Mutating a minibinder against a bacterial SH3b domain-containing protein

The target is a bacterial SH3b domain-containing protein, possibly a single domain of it.

Target sequence: MPRAFRGAFLAALLTLTIATPVMATSGPGCLVVVNVASNDALNMRARPSANARIVDVLPPQTHGIIHLDGACQPAGAPWASRWCPVTHYNGDRTIKGWVKARFVRDSDCP

Starting binder: HLRALTEEEERRIIEAIERGDAEAIKRDADRALARLRSLRSTVPLSPRELQIAYNLWRLIAVIRANADDLSEEERAEGIRRIRDLTEAFERASQ

This is the structural model for those sequences.
């Protein structure tokens, strides 16, 4: 019956939407230094340990951009005792390292 | 011509690093860090001068923090970077 197939043409064009994949959140936000005296700086370390080599220092007012690269470790520890993986951007060098979570807070990225 | 460190301050810190003298490094770095802090707070620096002075301060602070445990390669790189940043600051202040 040729009349029945006219509706199939109309239905095929109207109802199929291609779902765009929800983009996974690729980056946590940025961090600012807290709980550090204005004349002091937060140490950024090569590994997530207080005994690891210091690779950068982050003064509380002028540290530039600190990007949080992933989850602070270890997940089972109290937040303040964790270490956060970070990238520090300052226009000269980009340095990766770790900071103690008690000395940082979430912030908007510039 | 404005300098980030005086010629004597630069010479002292470089020589201390070169010979690996941890106590001299700590002393001369503390003096250099104090100079750079004072410069930022008392002199109207351009944005470029501020960035270079900040990077020099960071470098010297890292060297100071690791003064007891610098390898020969780390000392050579530190000296090279100190010279490069002090020269860049001087050019920026022209």
């Amino acid at each position: 019956m040729p009349r029945a197939f006219r509706g199939a043409f109309l239905a095929a064009l109207l109802t199929l939407t291609i779902a765009t994949p929800v983009m996974a959140t690729s980056g946590p936000g940025c961090l600012v230094v807290v709980n550090v005296a204005s004349n002091d700086a937060l140490n950024m370390r090569a590994r997530p340990s207080a005994n690891a080599r210091i690779v950068d220092v982050l003064p509380p007012q002028t540290h530039g951009i600190i990007h949080l690269d992933g989850a602070c470790q270890p997940a089972g520890a109290p937040w303040a005792s964790r270490w956060c993986p970070v990238t520090h951007y300052n226009g000269d060098r980009t340095i990766k390292g770790w900071v103690k979570a008690r000395f940082v807070r979430d912030s908007d990225c510039p | 011509h404005l300098r980030a460190l005086t010629e004597e301050e630069e010479r002292r810190i470089i020589e201390a690093i070169e010979r690996g003298d941890a106590e001299a490094i700590k002393r001369d770095a503390d003096r250099a860090l104090a100079r750079l802090r004072s410069l930022r707070s008392t002199v109207p620096l351009s944005p470029r001068e501020l960035q270079i002075a900040y990077n020099l301060w960071r470098l010297i602070a890292v060297i100071r923090a690791n003064a007891d445990d610098l390898s020969e390669e780390e000392r050579a790189e530190g000296i090279r970077r100190i010279r490069d940043l002090t020269e860049a600051f001087e050019r920026a202040s022209q």

All structures and outcomes here are a model's predictions, untested by experiment.

Round 1. What do the binder mutations R37S and A65W do to the starting design, our template? R37 grazes target N39, and A65 rests against target I54.

Prediction: The variant is much less likely to bind, by the model, and has no reliable pose. Tryptophan may be too bulky beside target I54, though R37S could contribute.

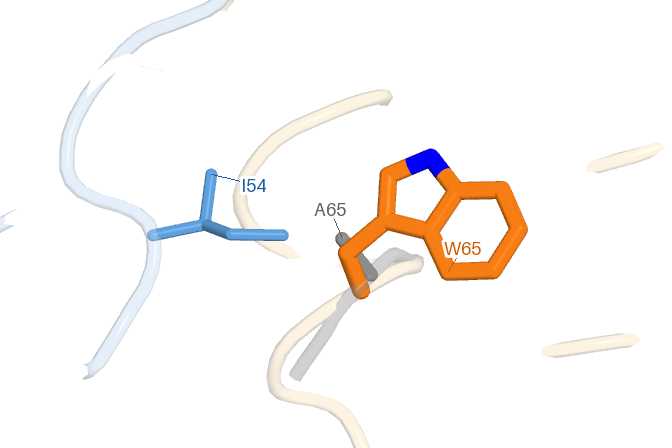
Binder A65W near target I54, with the old side chain gray, the new one orange and the target blue. Dashes in these pictures mark polar contacts in a single prediction; the text counts only contacts that most of the models share.

Round 2. What about N66V with R81E? N66 touches target R53 and hydrogen-bonds to the backbone of target I54, while R81 lies against the like-charged target R93.

Prediction: The effect is strongly negative in silico. Valine's side chain cannot hydrogen-bond, which may outweigh any relief of charge repulsion.

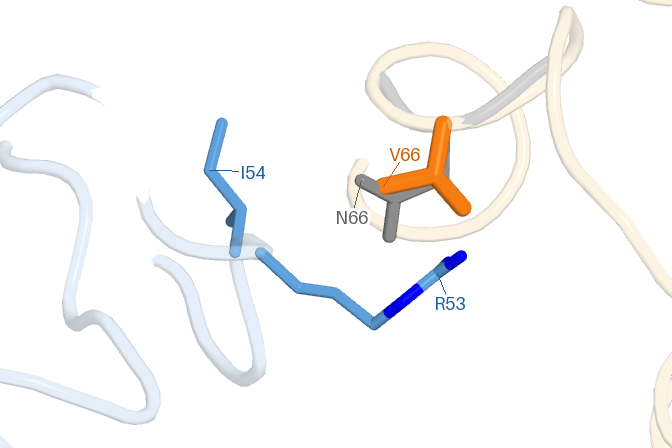
Binder N66V, overlaid on the template's pose, near target R53 and I54.

Round 3. How do A61E and E74D fare? A61 contacts target V57, and E74 forms a salt bridge with target R53.

Prediction: A much weaker binder is expected. Glutamate may bury a charge against a hydrophobic residue, and the shorter aspartate may reach the arginine poorly.

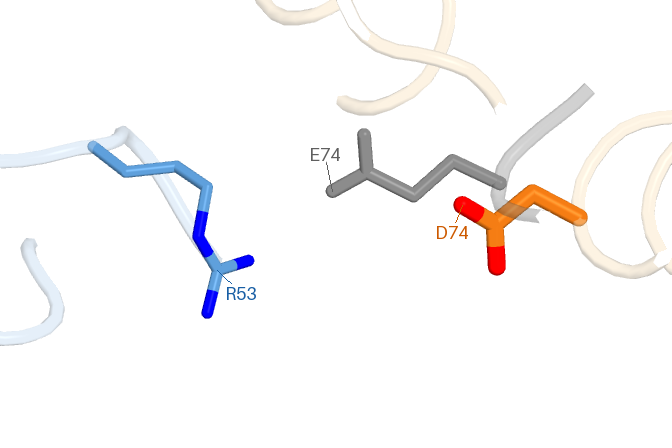
Binder E74D near target R53.

Round 4. What if R37S is paired with V62L? R37 brushes target N39, and V62 sits on target V55 and D56.

Prediction: This pair underperforms in silico, with no dependable pose. Leucine is also hydrophobic, so its shape may be at fault, but its effect cannot be separated from R37S.

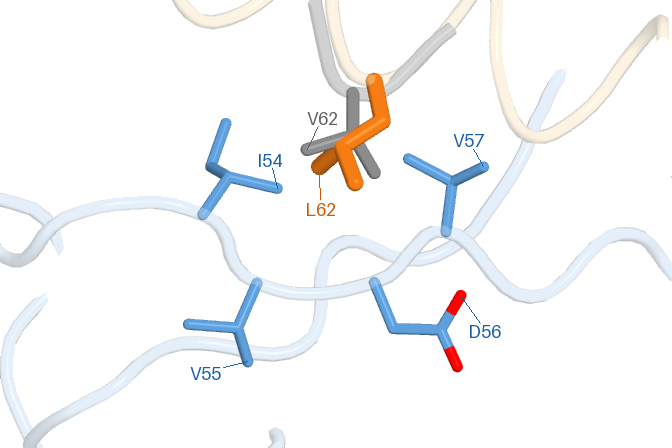
Binder V62L near target I54, V55, D56 and V57.

Round 5. What happens with N66V and D69E? N66 bonds to the backbone of target I54, and D69 holds target R53 through a salt bridge and a backbone hydrogen bond.

Prediction: By the model, binding becomes far less likely. D69E keeps the charge, so losing the asparagine's bond is again a plausible cause, although the longer acid may also fit badly.

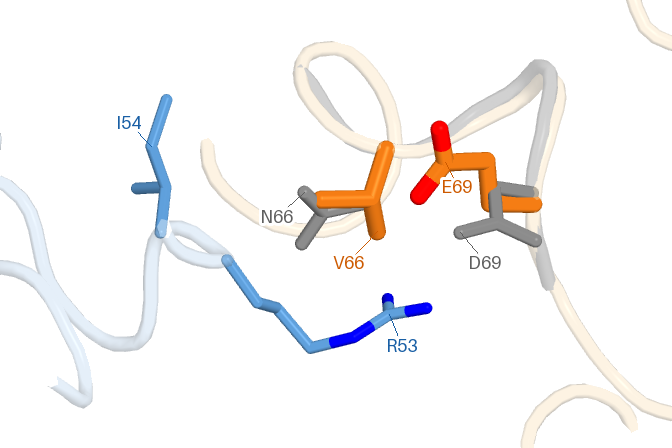
Binder D69E and N66V, overlaid on the template's pose, near target R53 and I54.

Round 6. What follows from A65L, N66Q and R81H? A65 and N66 meet target I54, N66 also touches target R53, and R81 touches target R93.

Prediction: The variant falls far below the template in silico. Longer side chains at 65 and 66 may push the helix away from the target backbone; the histidine's part is unclear.

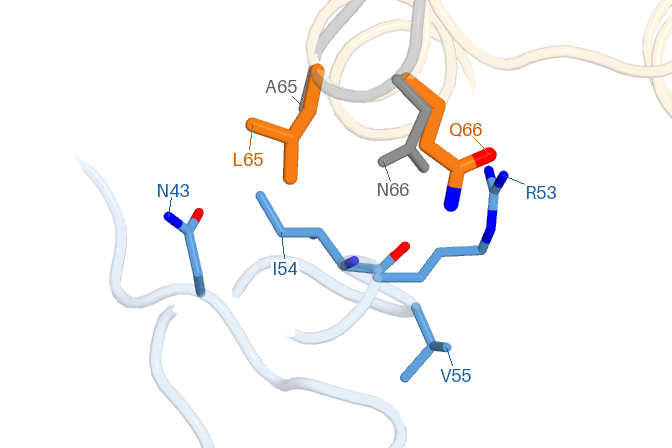
Binder N66Q and A65L, overlaid on the template's pose, near target N43, R53, I54 and V55.

Round 7. How about Y54G with N55H? Y54 lies on target P59 and T62, bonding to the latter's backbone, and N55 touches target D92.

Prediction: This is expected to be a weaker binder. No pose is trustworthy, but glycine presumably gives up the ring's packing and may loosen the helix.

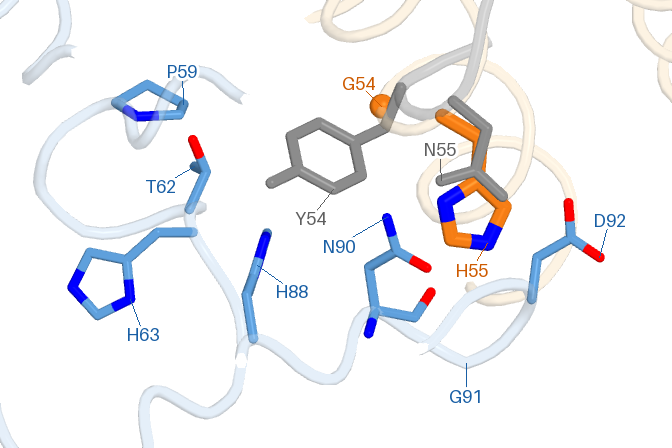
Binder N55H and Y54G near target P59, T62, H88 and D92.

Round 8. What do W57F and L85Y bring? W57 covers target V57 and P59, while L85 has no lasting target contact.

Prediction: The pair outperforms in silico and enters the template. F57 keeps both contacts, and Y85 touches and hydrogen-bonds to target D92. Elsewhere, Y54 gains a hydrogen bond to target H88, and E77 a salt bridge with target R93. These polar links may explain the gain, though neither mutation is tested alone.

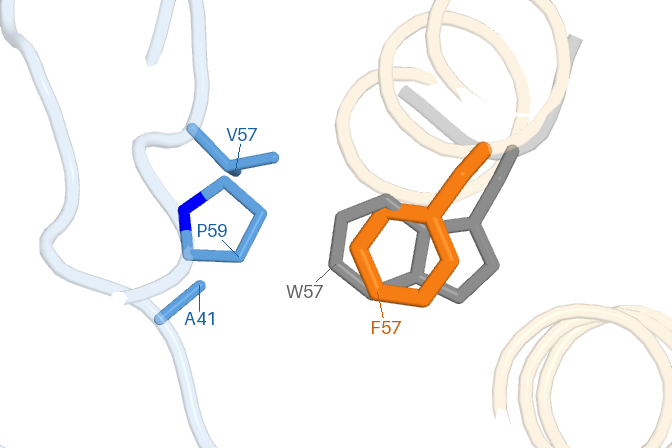
Binder W57F near target A41, V57 and P59.

Round 9. How does this template respond to R58Q and D69E? In the starting pose, R58 pairs with target D56 and touches target V57 and H88, while D69 pairs with target R53.

Prediction: The predicted effect is sharply negative. Neutral glutamine cannot keep the central salt bridge, a likely cost, though D69E may share the blame.

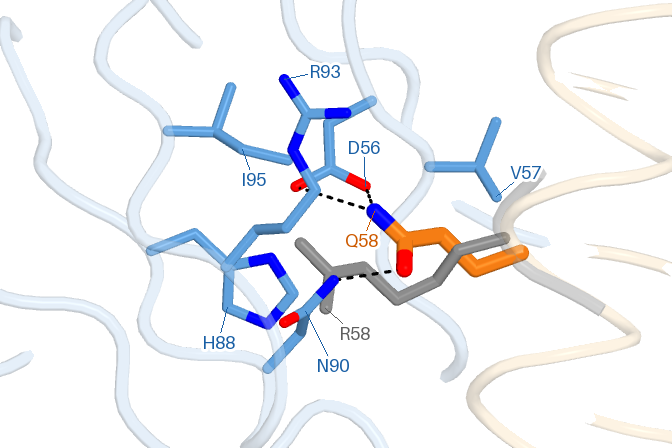
Binder R58Q near target D56, V57, H88 and R93.

Round 10. What about R37E and V62P? R37 now hydrogen-bonds to the backbone of target N39, and V62 rests on target V55 and D56.

Prediction: The model makes binding much less likely. Proline probably distorts the main contact helix, and glutamate may not replace the arginine's bond.

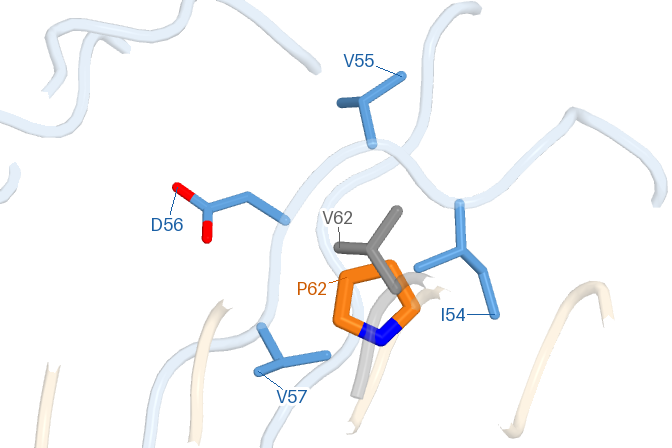
Binder V62P near target I54, V55, D56 and V57.

Round 11. What comes of R37F, R40L and A53P? R37 bonds to target N39, R40 grazes target T62, and A53 has no steady partner on the target.

Prediction: A stronger binder is expected, and all three mutations are kept. F37 lies against target N39, D40 and P59, L40 brushes target H63, and P53 makes no stable contact. N55 gains a bond to the backbone of target N90, while Q51 loses its bonds to that residue and D69 its backbone bond to target R53. The aromatic packing may help, but the credit cannot be divided.

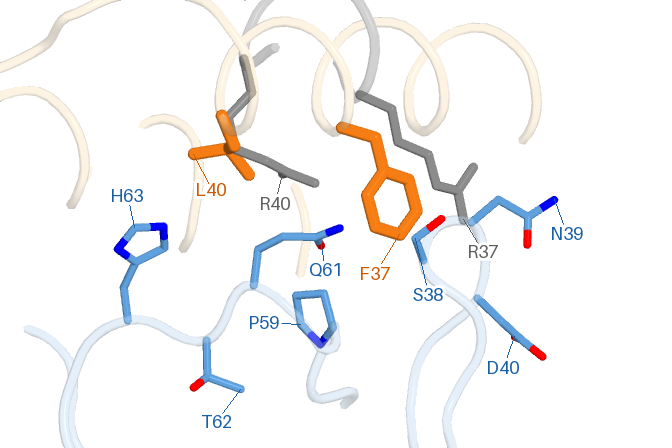
Binder R37F and R40L near target N39, D40, P59, T62 and H63.

Round 12. How do S41N and V62Y fare? S41 lightly touches target Q61, and V62 contacts target V55 and D56.

Prediction: They underperform badly in silico. Tyrosine may overfill the space at 62, consistent with the leucine and proline variants in suggesting a snug site on an intact helix.

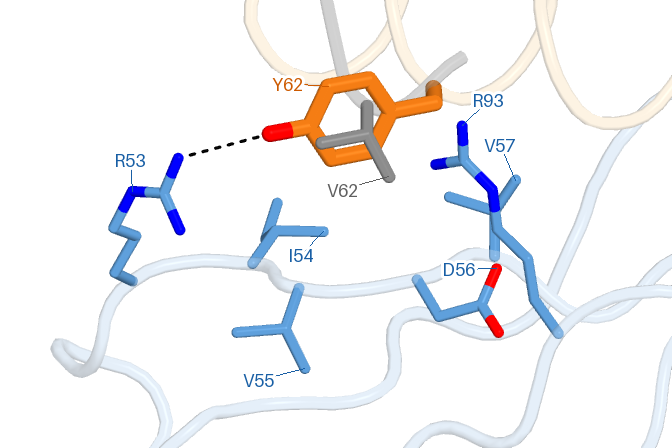
Binder V62Y near target R53, V55, D56 and R93.

Round 13. What if Y54K, G78L and Y85F are combined? Y54 nestles among target P59, T62, H63, H88 and N90, G78 has no regular contact, and Y85 bonds to target D92.

Prediction: This design is expected to bind far more weakly. Possible costs include the missing ring at 54, the added bulk at 78 and the missing hydroxyl at 85.

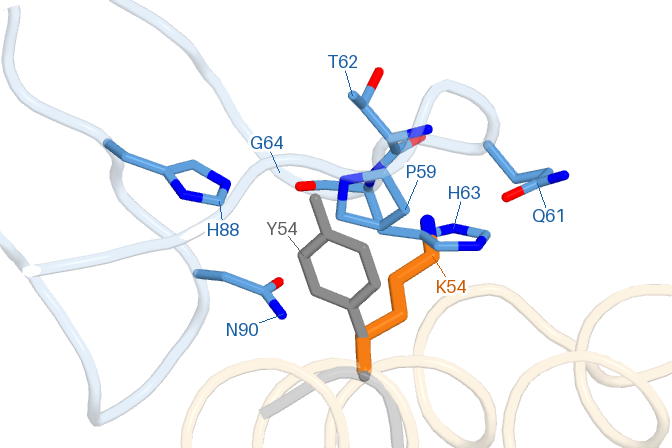
Binder Y54K, overlaid on the template's pose, near target P59, T62, H63, H88 and N90.

Round 14. What do A61E and R81G do? A61 touches target V57, and R81 sits near the positive target R93.

Prediction: The computed effect is large and negative. As in round 3, a charge against target V57 is suspect, and glycine may also destabilize the last helix.

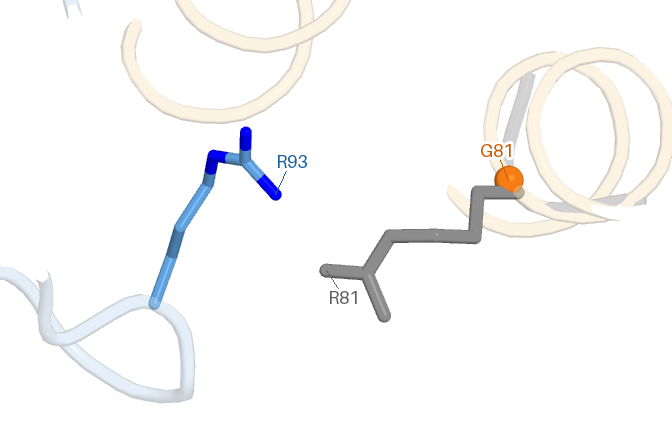
Binder R81G, overlaid on the template's pose, near target R93.

Round 15. What about L59F with A61P? L59 leans on target R93, and A61 on target V57.

Prediction: Binding is far less likely, according to the model. Proline may disrupt the helix at the middle of the interface, and phenylalanine may crowd target R93.

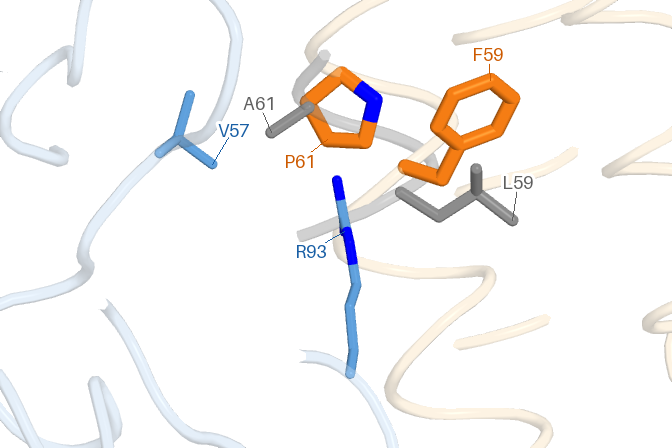
Binder A61P and L59F near target V57 and R93.

Round 16. What follows from A22P and Q51E? A22 has no persistent target contact, and Q51 touches target N90 and G91.

Prediction: The predicted effect is positive, and both mutations join the template. E51 touches target G91 and bonds through its own backbone to target N90, while P22 remains without a steady contact. R58 gains a bond to the backbone of target H88, and F37 leaves target D40. These shifts do not clearly explain the gain.

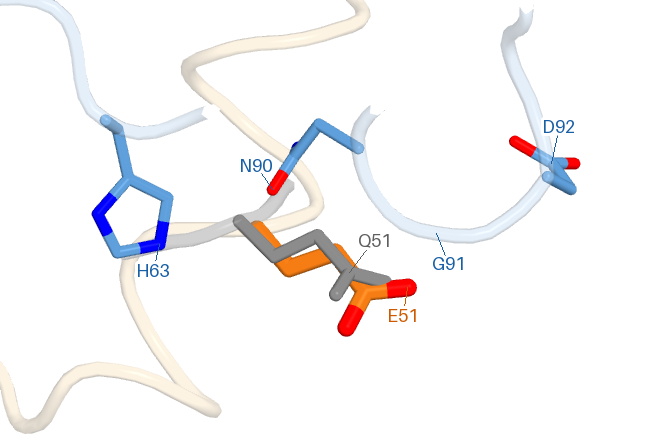
Binder Q51E near target H63, N90, G91 and D92.

Round 17. How do P47E and E51A fare? P47 skims target H63, and E51 meets target N90 and G91.

Prediction: The variant is expected to be a much weaker binder. Neither new residue keeps a steady contact. Although R81 now touches target R93, L50 loses target H63, and N55 loses bonds to target D92 and the target N90 backbone. This end of the helix seems to come loose, through either mutation or both.

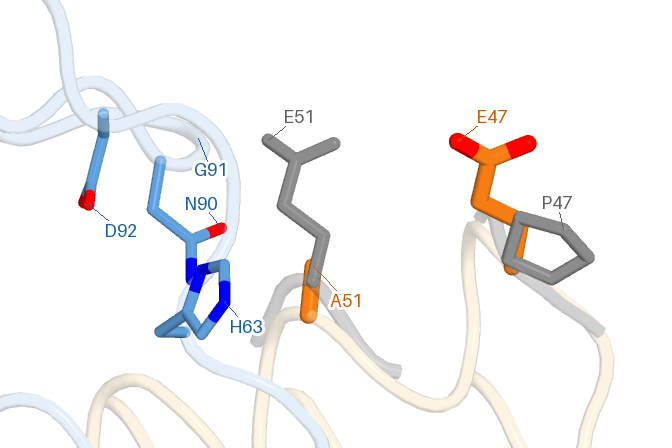
Binder E51A and P47E near target H63, N90, G91 and D92.

The best design comes from round 16 and far outperforms the start in silico. It carries A22P, R37F, R40L, Q51E, A53P, W57F and L85Y.

Final binder: HLRALTEEEERRIIEAIERGDPEAIKRDADRALARLFSLLSTVPLSPRELEIPYNLFRLIAVIRANADDLSEEERAEGIRRIRDYTEAFERASQ

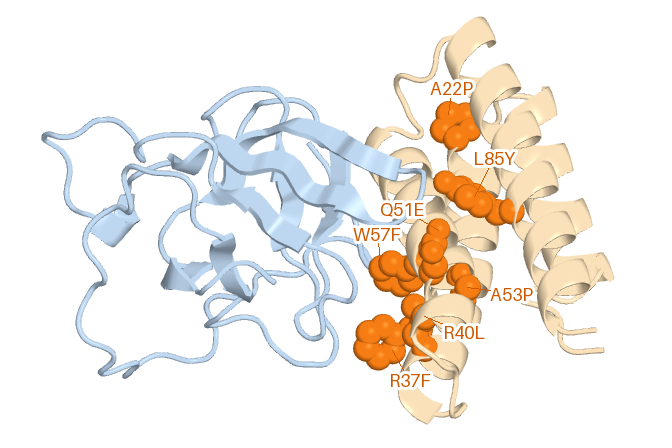
The final complex, with the target pale blue, the binder pale orange and the mutated side chains as orange spheres.

What does this target want? The predictions favor a binder helix laid along target residues 53 to 59, with tyrosine at binder position 54, phenylalanine at 57, and arginine at 58 to pair with target D56. They favor the compact A61, V62 and A65 for close packing, N66 to bond to the target backbone, and acidic D69 and E74 near target R53. Binder E51, N55 and Y85 supply hydrogen bonds around target N90 and D92, while F37 covers target S38 and N39.

Because mutations always come in groups, each preference is an inference. The predictions argue against bulk at 62 and 65, charge at 61, proline at 61 or 62 (though it is tolerated at 53), and giving up the contacts at 51, 54, 58 or 66.